Substitutions in a minibinder against a putative pterin-4-alpha-carbinolamine dehydratase

The target is a bacterial protein annotated as a putative pterin-4-alpha-carbinolamine dehydratase.

Target sequence: MSKLSESEVAELLTALTDWELDPESGAIVRHLEFPTFADAIQFVNRVAQDADDHDHHPDIDIRYRRLKVALISHDVGGLTKRDSRMARLIDEQVRRSGM

The starting design is a 94-residue minibinder: GRPSSPAEIIPLFLSGLQEFVEELEEEDPDEEIDFVFRISLDPDRLVISAEYGEDSLKLTLDPSNVRDEFARFLRWLSRALARRRRRRRRRRRS

Structure prediction before any mutation:
């Protein structure tokens, strides 16, 4: 619920080493590339299920085998613990994909 | 999930996209596929947009329109593929 402070965001990013802050949007972003388009699609479907299960949803750009996954809490205009929780779940899905 | 949930809706559209990409790969496996598909997974504002070359489409989905919008998406993909095929034939003959 509460928007994270600058120091809390900095601490969050030290733990989420595969994510980076996009200063333009304030979102945290992870870039991924899969061996095949089918692999990328399977991943997106798994993330959609996690997002529904946890009631927090990323935005996803798909460019063939490359993905950009972005997390932000639009209701507060910034990052919250919901974003870091979802990022950890997405990292878990990356590991399950054999990457 | 609910009919409007991302987990139930997104696989449908992604299956259509996957078939489209498979057609591109079969026709020219060496050509770089320049396709953009953007998904906002917010169940209150489920938005899908697609771009291929100069062709673009934006869909805003809710439970009442998913079937119609999916049909519209499939027609868009078919037209984009047909337009690409015409452009490639012209280049090969020139």
């Amino acid at each position: 619920m509460s928007k994270l402070s600058e120091s809390e965001v900095a601490e969050l990013l030290t733990a989420l080493t595969d994510w980076e802050l996009d200063p333009e949007s304030g979102a945290i972003v992870r870039h991924l590339e899969f061996p095949t388009f089918a692999d990328a699609i399977q991943f997106v479907n798994r993330v959609a299920q996690d997002a529904d299960d946890h009631d927090h949803h990323p935005d996803i750009d798909i460019r063939y085998r490359r993905l950009k996954v972005a997390l932000i809490s639009h209701d507060v205009g910034g990052l919250t613990k919901r974003d870091s929780r979802m990022a950890r779940l997405i990292d878990e899905q990356v590991r399950r994909s054999g990457m | 999930g609910r009919p409007s949930s991302p987990a139930e809706i997104i696989p449908l559209f992604l299956s259509g996209l996957q078939e489209f990409v498979e057609e591109l790969e079969e026709e020219d496996p060496d050509e770089e596929i320049d396709f953009v598909f953007r998904i906002s997974l917010d169940p209150d504002r489920l938005v899908i947009s697609a771009e291929y070359g100069e062709d673009s489409l934006k869909l805003t989905l809710d439970p009442s329109n998913v079937r119609d919008e999916f049909a519209r998406f499939l027609r868009w993909l078919s037209r984009a593929l047909a337009r690409r095929r015409r452009r490639r034939r012209r280049r090969r003959r020139s």

The site on the target combines a helical face, running from Phe37 to Asp52, with a strand from Asp59 to Arg63 and nearby loop residues, including His57 and Tyr64. The binder lays its first helix against the helical face and pairs its first strand with the target's strand.

All structures here are computed, and the outcomes reflect predictions about the interface rather than measured affinities. Each step changes one binder residue in the baseline, the best design so far.

1. Pro6→Lys comes out equivalent to the baseline in predicted binding. Pro6, early in the binder's first helix, rests against target Asp52, whereas the lysine makes a backbone hydrogen bond to that residue. No salt bridge appears, despite the opposite charges. Farther away, binder Leu41 trades a backbone hydrogen bond with target Pro58 for one with Asp59, and some nearby packing is lost. Proline stays.

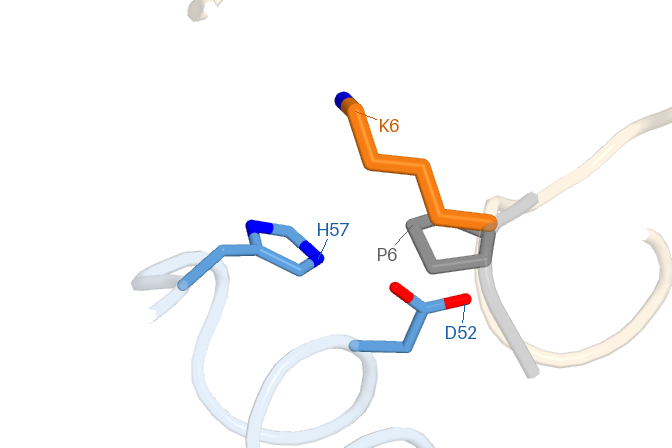
Pro6→Lys near target Asp52 and His57, with the old side chain in gray, the new one in orange and target residues in blue. The close-ups each come from a single predicted structure, whose polar contacts are dashed; a bond that most other predictions lack is treated as absent in the text.

2. When Ser5→Thr is introduced, predicted binding improves. Both side chains hydrogen-bond to target Asp52 from the loop just before the first helix. With threonine, binder Ala7 also packs against target Ala48, while Leu41 shifts its backbone hydrogen bond from target Pro58 to Asp59 and loses packing on Pro58 and Ile60. Threonine keeps the hydroxyl and adds a methyl branch, which may steady the start of the helix against the target. Thr5 joins the baseline.

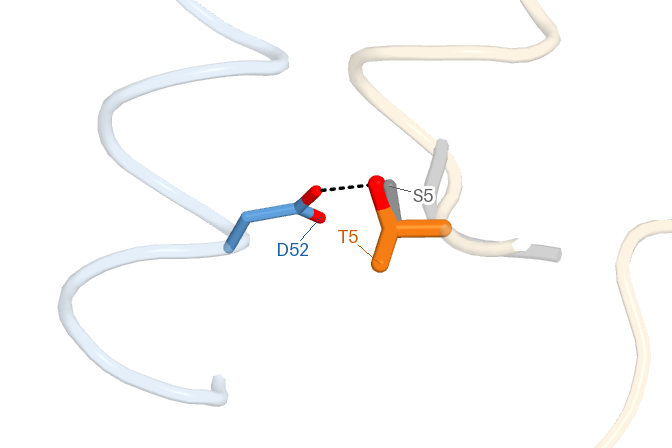
Ser5→Thr beside target Asp52.

3. With Leu17→Arg in place, predicted binding falls sharply. Leu17 lies in the first helix and packs against target Phe37. Arginine still touches that ring and adds a hydrogen bond to the backbone of target Ile62, while binder Leu41 loses its bond to target Asp59. The likely cost is a charge placed in a hydrophobic part of the interface, where a hydrogen bond may not repay the loss of surrounding water. Leucine is retained.

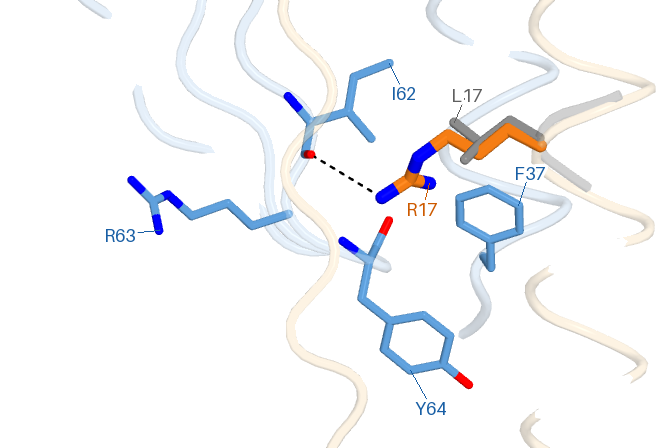
Leu17→Arg among target Phe37, Ile62, Arg63 and Tyr64.

4. Ser40→Lys registers as a predicted gain in affinity. On the binder's first strand, serine hydrogen-bonds to target Asp59. Lysine packs against that residue instead, and the Leu41 backbone bond to Asp59 disappears. A long, positive side chain plausibly suits a strand bearing the acidic Asp59 and Asp61, although this model shows no salt bridge from the lysine. Lys40 is carried forward alongside Thr5.

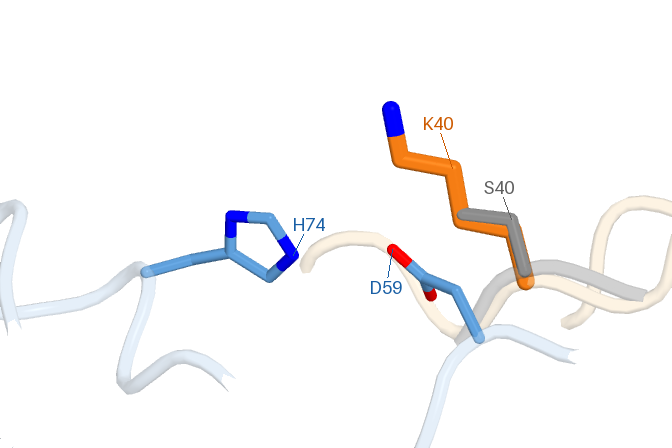
Ser40→Lys near target Asp59 and His74.

5. Arg38→Glu is modelled as equivalent to the baseline. Arg38, on the same binder strand, packs against target Asp61 and forms a salt bridge with it, but also lies near the positive target Arg63. Glutamate gives up those contacts and puts a negative charge near Asp61. With target charges of both signs nearby, either residue may meet a mixture of attraction and repulsion. Arginine stays.

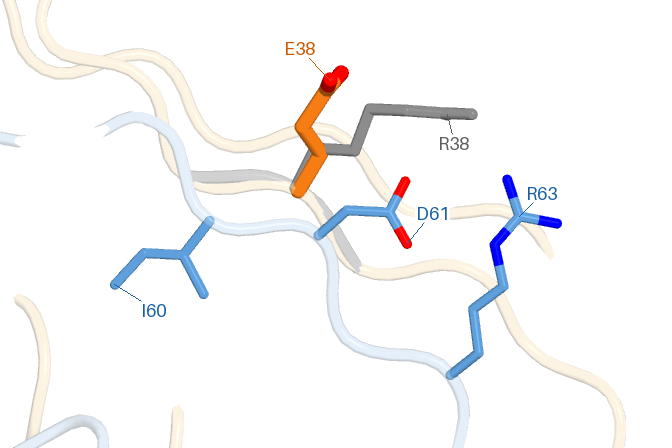
Arg38→Glu opposite target Ile60, Asp61 and Arg63.

6. Introducing Ile33→Val leaves predicted binding essentially unchanged. This residue sits in the loop leading into the first strand, and both versions pack against target Tyr64. With valine, binder Glu32 also touches Tyr64 and forms a salt bridge with target Arg66, and binder Phe35 reaches target Ile62. The loop seems to accommodate the smaller side chain, but the extra contacts bring no advantage, so isoleucine remains.

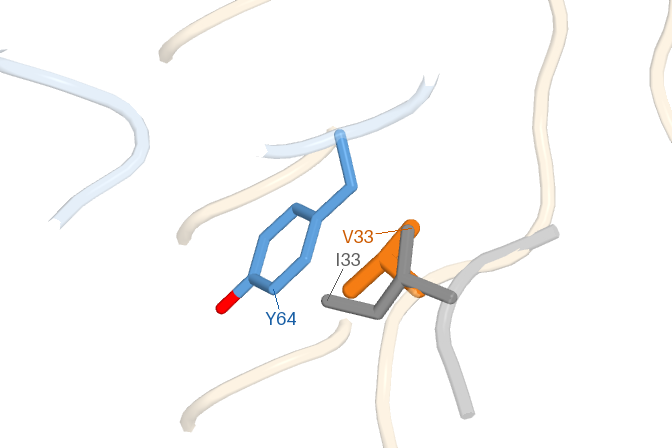
Ile33→Val next to target Tyr64.

7. With Pro11→Leu, predicted binding drops steeply. Proline and leucine both pack against target Asn45 from the first helix. Elsewhere, binder Pro6 loses touch with target His57, while binder Gln18, Ile39 and Pro43 gain contacts with target Ala38, Ile62 and His57, respectively. These changes do not explain so large a loss. Proline may shape the helix in a way that fits the site, or leucine may be too bulky beside the polar Asn45. Pro11 is kept.

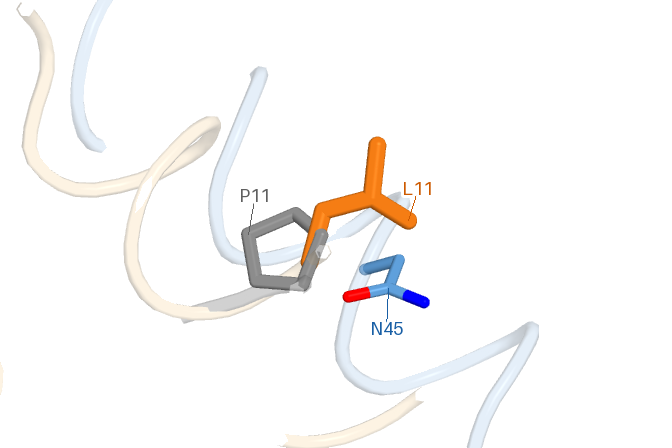
Pro11→Leu against target Asn45.

8. Asp42→Arg looks neutral for predicted affinity. Asp42, in the loop after the first strand, has no persistent contact with the target. Arginine reaches across to form a salt bridge with target Asp59, and both hydrogen-bonds to and packs against target His74. Binder Phe35 gains contact with target Ile62, while Ala7 loses target Ala48. Polar contacts at the edge of an interface compete with water, which may be why these add so little. The baseline keeps aspartate.

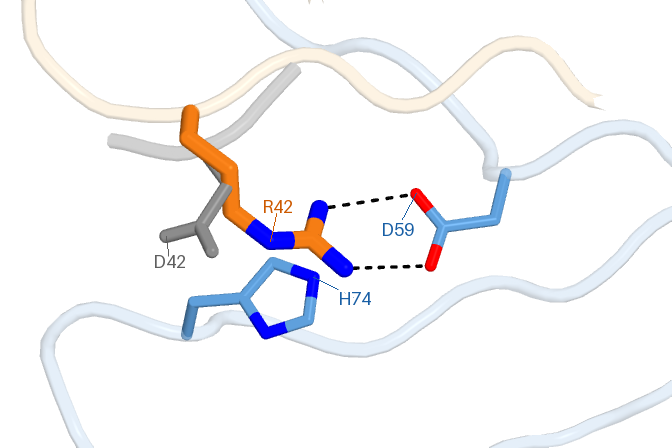
Asp42→Arg near target Asp59 and His74.

9. Arg84→Ala matches the baseline in the prediction. The position lies in the binder's second helix, and neither side chain makes lasting contact with the target. Removing a charge away from the site would be expected to matter little, and the substitution is not adopted.

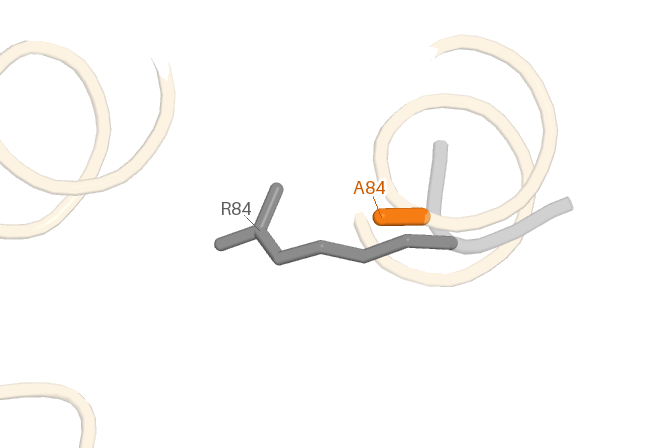
Arg84→Ala, with no target residue close enough to be drawn.

10. When Phe37→Met is introduced into the binder, predicted binding is greatly weakened. Binder Phe37 sits on the first strand, pairing backbone to backbone with target Ile62 and packing against it. Methionine preserves both interactions. Binder Gln18 moves from the target's own Phe37 to Ala38, Lys40 gains a salt bridge with target Asp59, and Leu41 touches target Pro58. The contacts alone do not account for the loss, but a rigid aromatic ring may fill this space and support the neighboring helix better than a flexible chain. Phenylalanine stays.

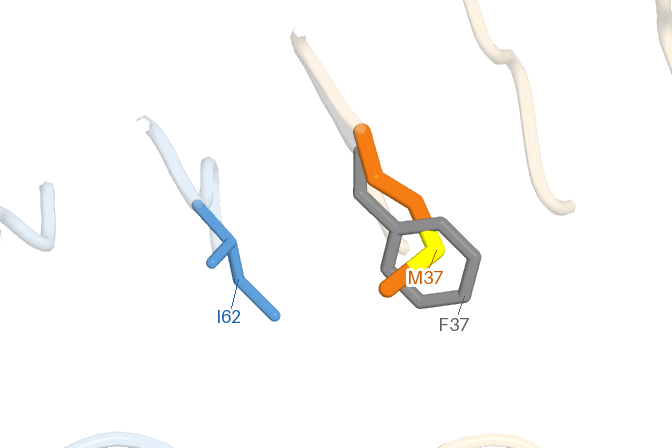
Binder Phe37→Met against target Ile62.

11. With Leu17→Lys in place, predicted binding falls a long way. Like arginine in step 3, lysine keeps the contact with target Phe37 and hydrogen-bonds to the backbone of target Ile62. A new salt bridge between binder Asp34 and target Arg63 does not make up the difference. The two positive residues behave alike, which strengthens the inference that this position needs a nonpolar side chain. Leucine again remains.

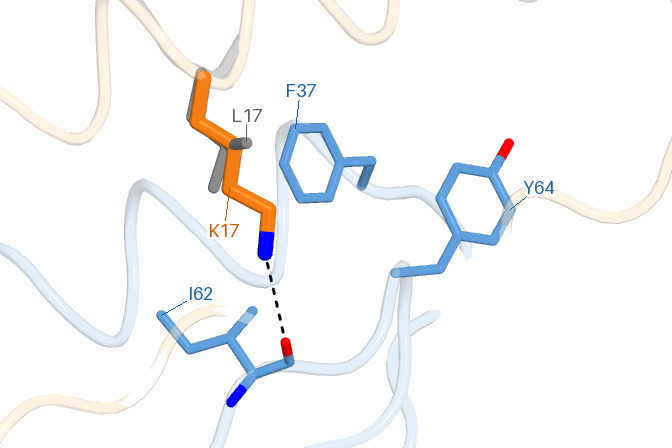
Leu17→Lys among target Phe37, Ile62 and Tyr64.

12. Arg90→Ala shows no apparent effect on predicted affinity. Like Arg84, this residue belongs to the arginine-rich end of the second helix, and it has no steady contact with the target before or after the substitution. The baseline is unchanged.

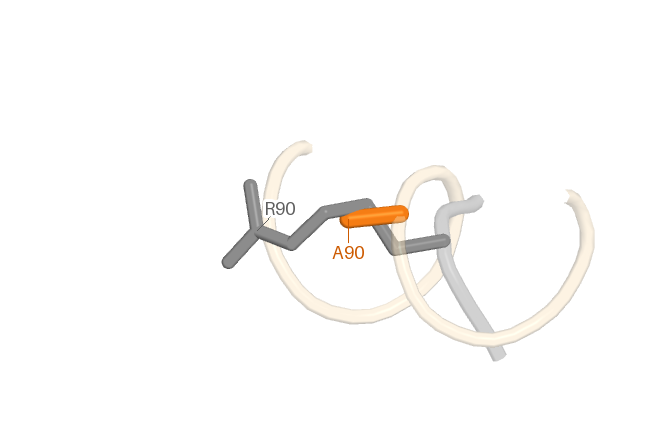
Arg90→Ala, with no target residue near enough to appear.

13. Glu25→Trp is computed to be on a par with the baseline. Glu25, toward the end of the first helix, hydrogen-bonds to target Tyr64 and packs against it. Tryptophan only grazes the tyrosine, while binder Phe35 gains contact with target Ile62. The glutamate's hydrogen bond therefore seems dispensable, and the large ring finds little to pack on. Glutamate is retained.

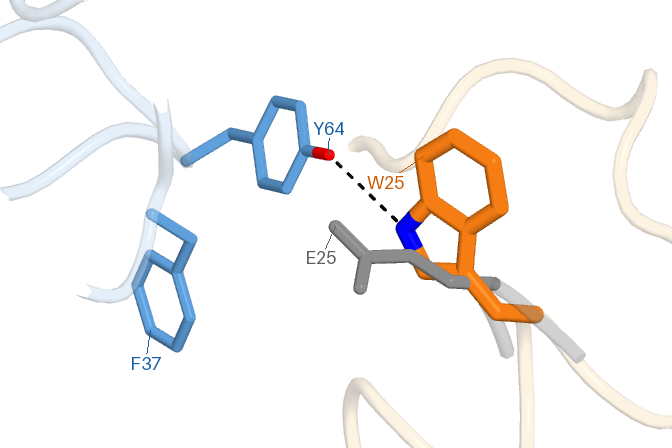
Glu25→Trp near target Phe37 and Tyr64.

14. Introducing Lys40→Arg leaves predicted binding about where it is. Arginine keeps the packing on target Asp59 and adds a hydrogen bond to the backbone of target Ile60 and a salt bridge with Asp61. Binder Phe35 also touches target Ile62. Together with step 4, this suggests that length and positive charge matter more here than any particular hydrogen bond. Lysine stays.

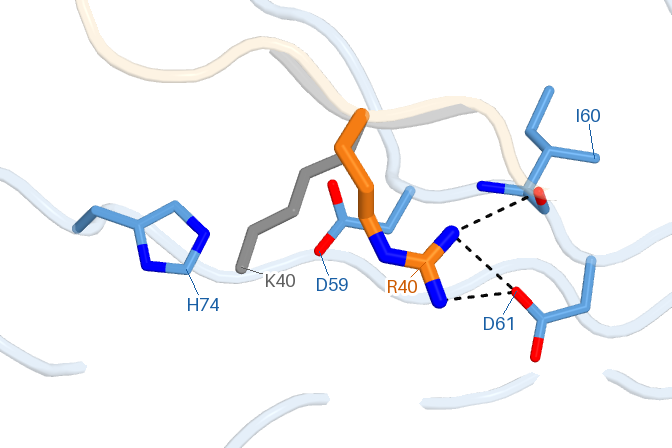
Lys40→Arg near target Asp59, Ile60, Asp61 and His74.

15. With Arg38→Lys, predicted binding stays level. Lysine still packs against target Asp61 and lies near the like charge of Arg63, but the salt bridge is gone. As with glutamate in step 5, losing that bridge has no evident cost, so it probably contributes little overall. Arg38 remains.

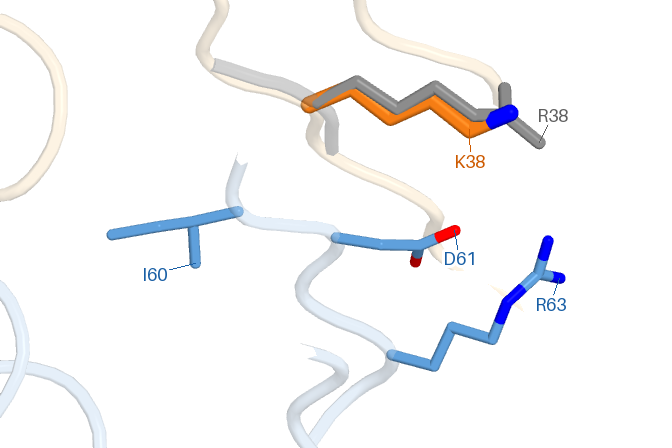
Arg38→Lys opposite target Ile60, Asp61 and Arg63.

16. Phe35→Trp registers as a large predicted loss of affinity. From the loop just before the first strand, binder Phe35 packs against target Phe37 and Tyr64. Tryptophan loses that aromatic packing and only brushes target Ile62, Arg63 and Tyr64, while binder Ala7 loses contact with target Ala48. The larger ring probably cannot fit where phenylalanine sits. Phe35 is kept.

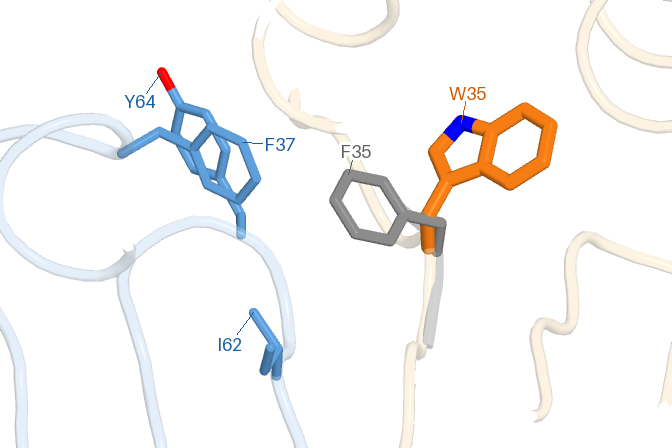
Phe35→Trp among target Phe37, Ile62 and Tyr64.

The best design overall carries Ser5→Thr/Ser40→Lys. It is predicted to bind better than the starting design, and its interface is modelled with confidence.

Final sequence: GRPSTPAEIIPLFLSGLQEFVEELEEEDPDEEIDFVFRIKLDPDRLVISAEYGEDSLKLTLDPSNVRDEFARFLRWLSRALARRRRRRRRRRRS

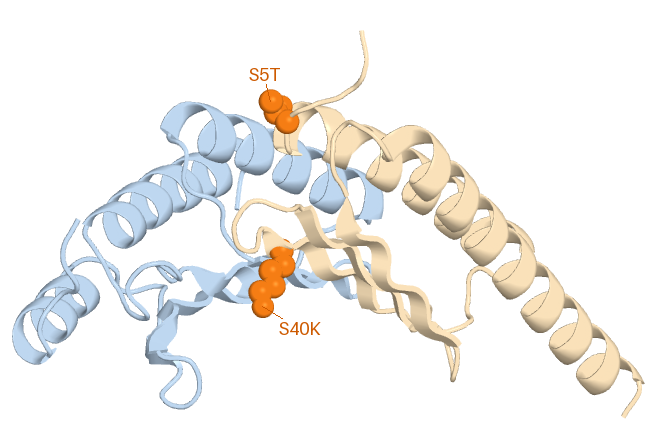
The final complex, with the target in pale blue, the binder in pale orange and the side chains of Ser5→Thr/Ser40→Lys as orange spheres.

The predictions favor a binder that covers the hydrophobic patch around target Phe37, Ile62 and Tyr64 with well-fitted nonpolar side chains: leucine at binder position 17 and phenylalanine at 35 and 37. Along the target's helix, they favor proline at 11, against Asn45, and threonine at 5, with its hydroxyl on Asp52. Binder Leu14 on target Ile41 and Val44, and the backbone pairing of binder residues 37 and 39 with target Ile62 and Ile60, are also part of the modelled interface, although their importance is not tested. Opposite target Asp59, a long positive residue is favored at 40, with lysine and arginine doing about equally well.

Binder positions 6, 25, 33, 38, 42, 84 and 90 tolerate the substitutions tried, and extra salt bridges at the rim bring no predicted benefit. The changes to avoid are a positive charge at 17, leucine at 11, tryptophan at 35 and methionine at 37, each of which carries a large predicted cost.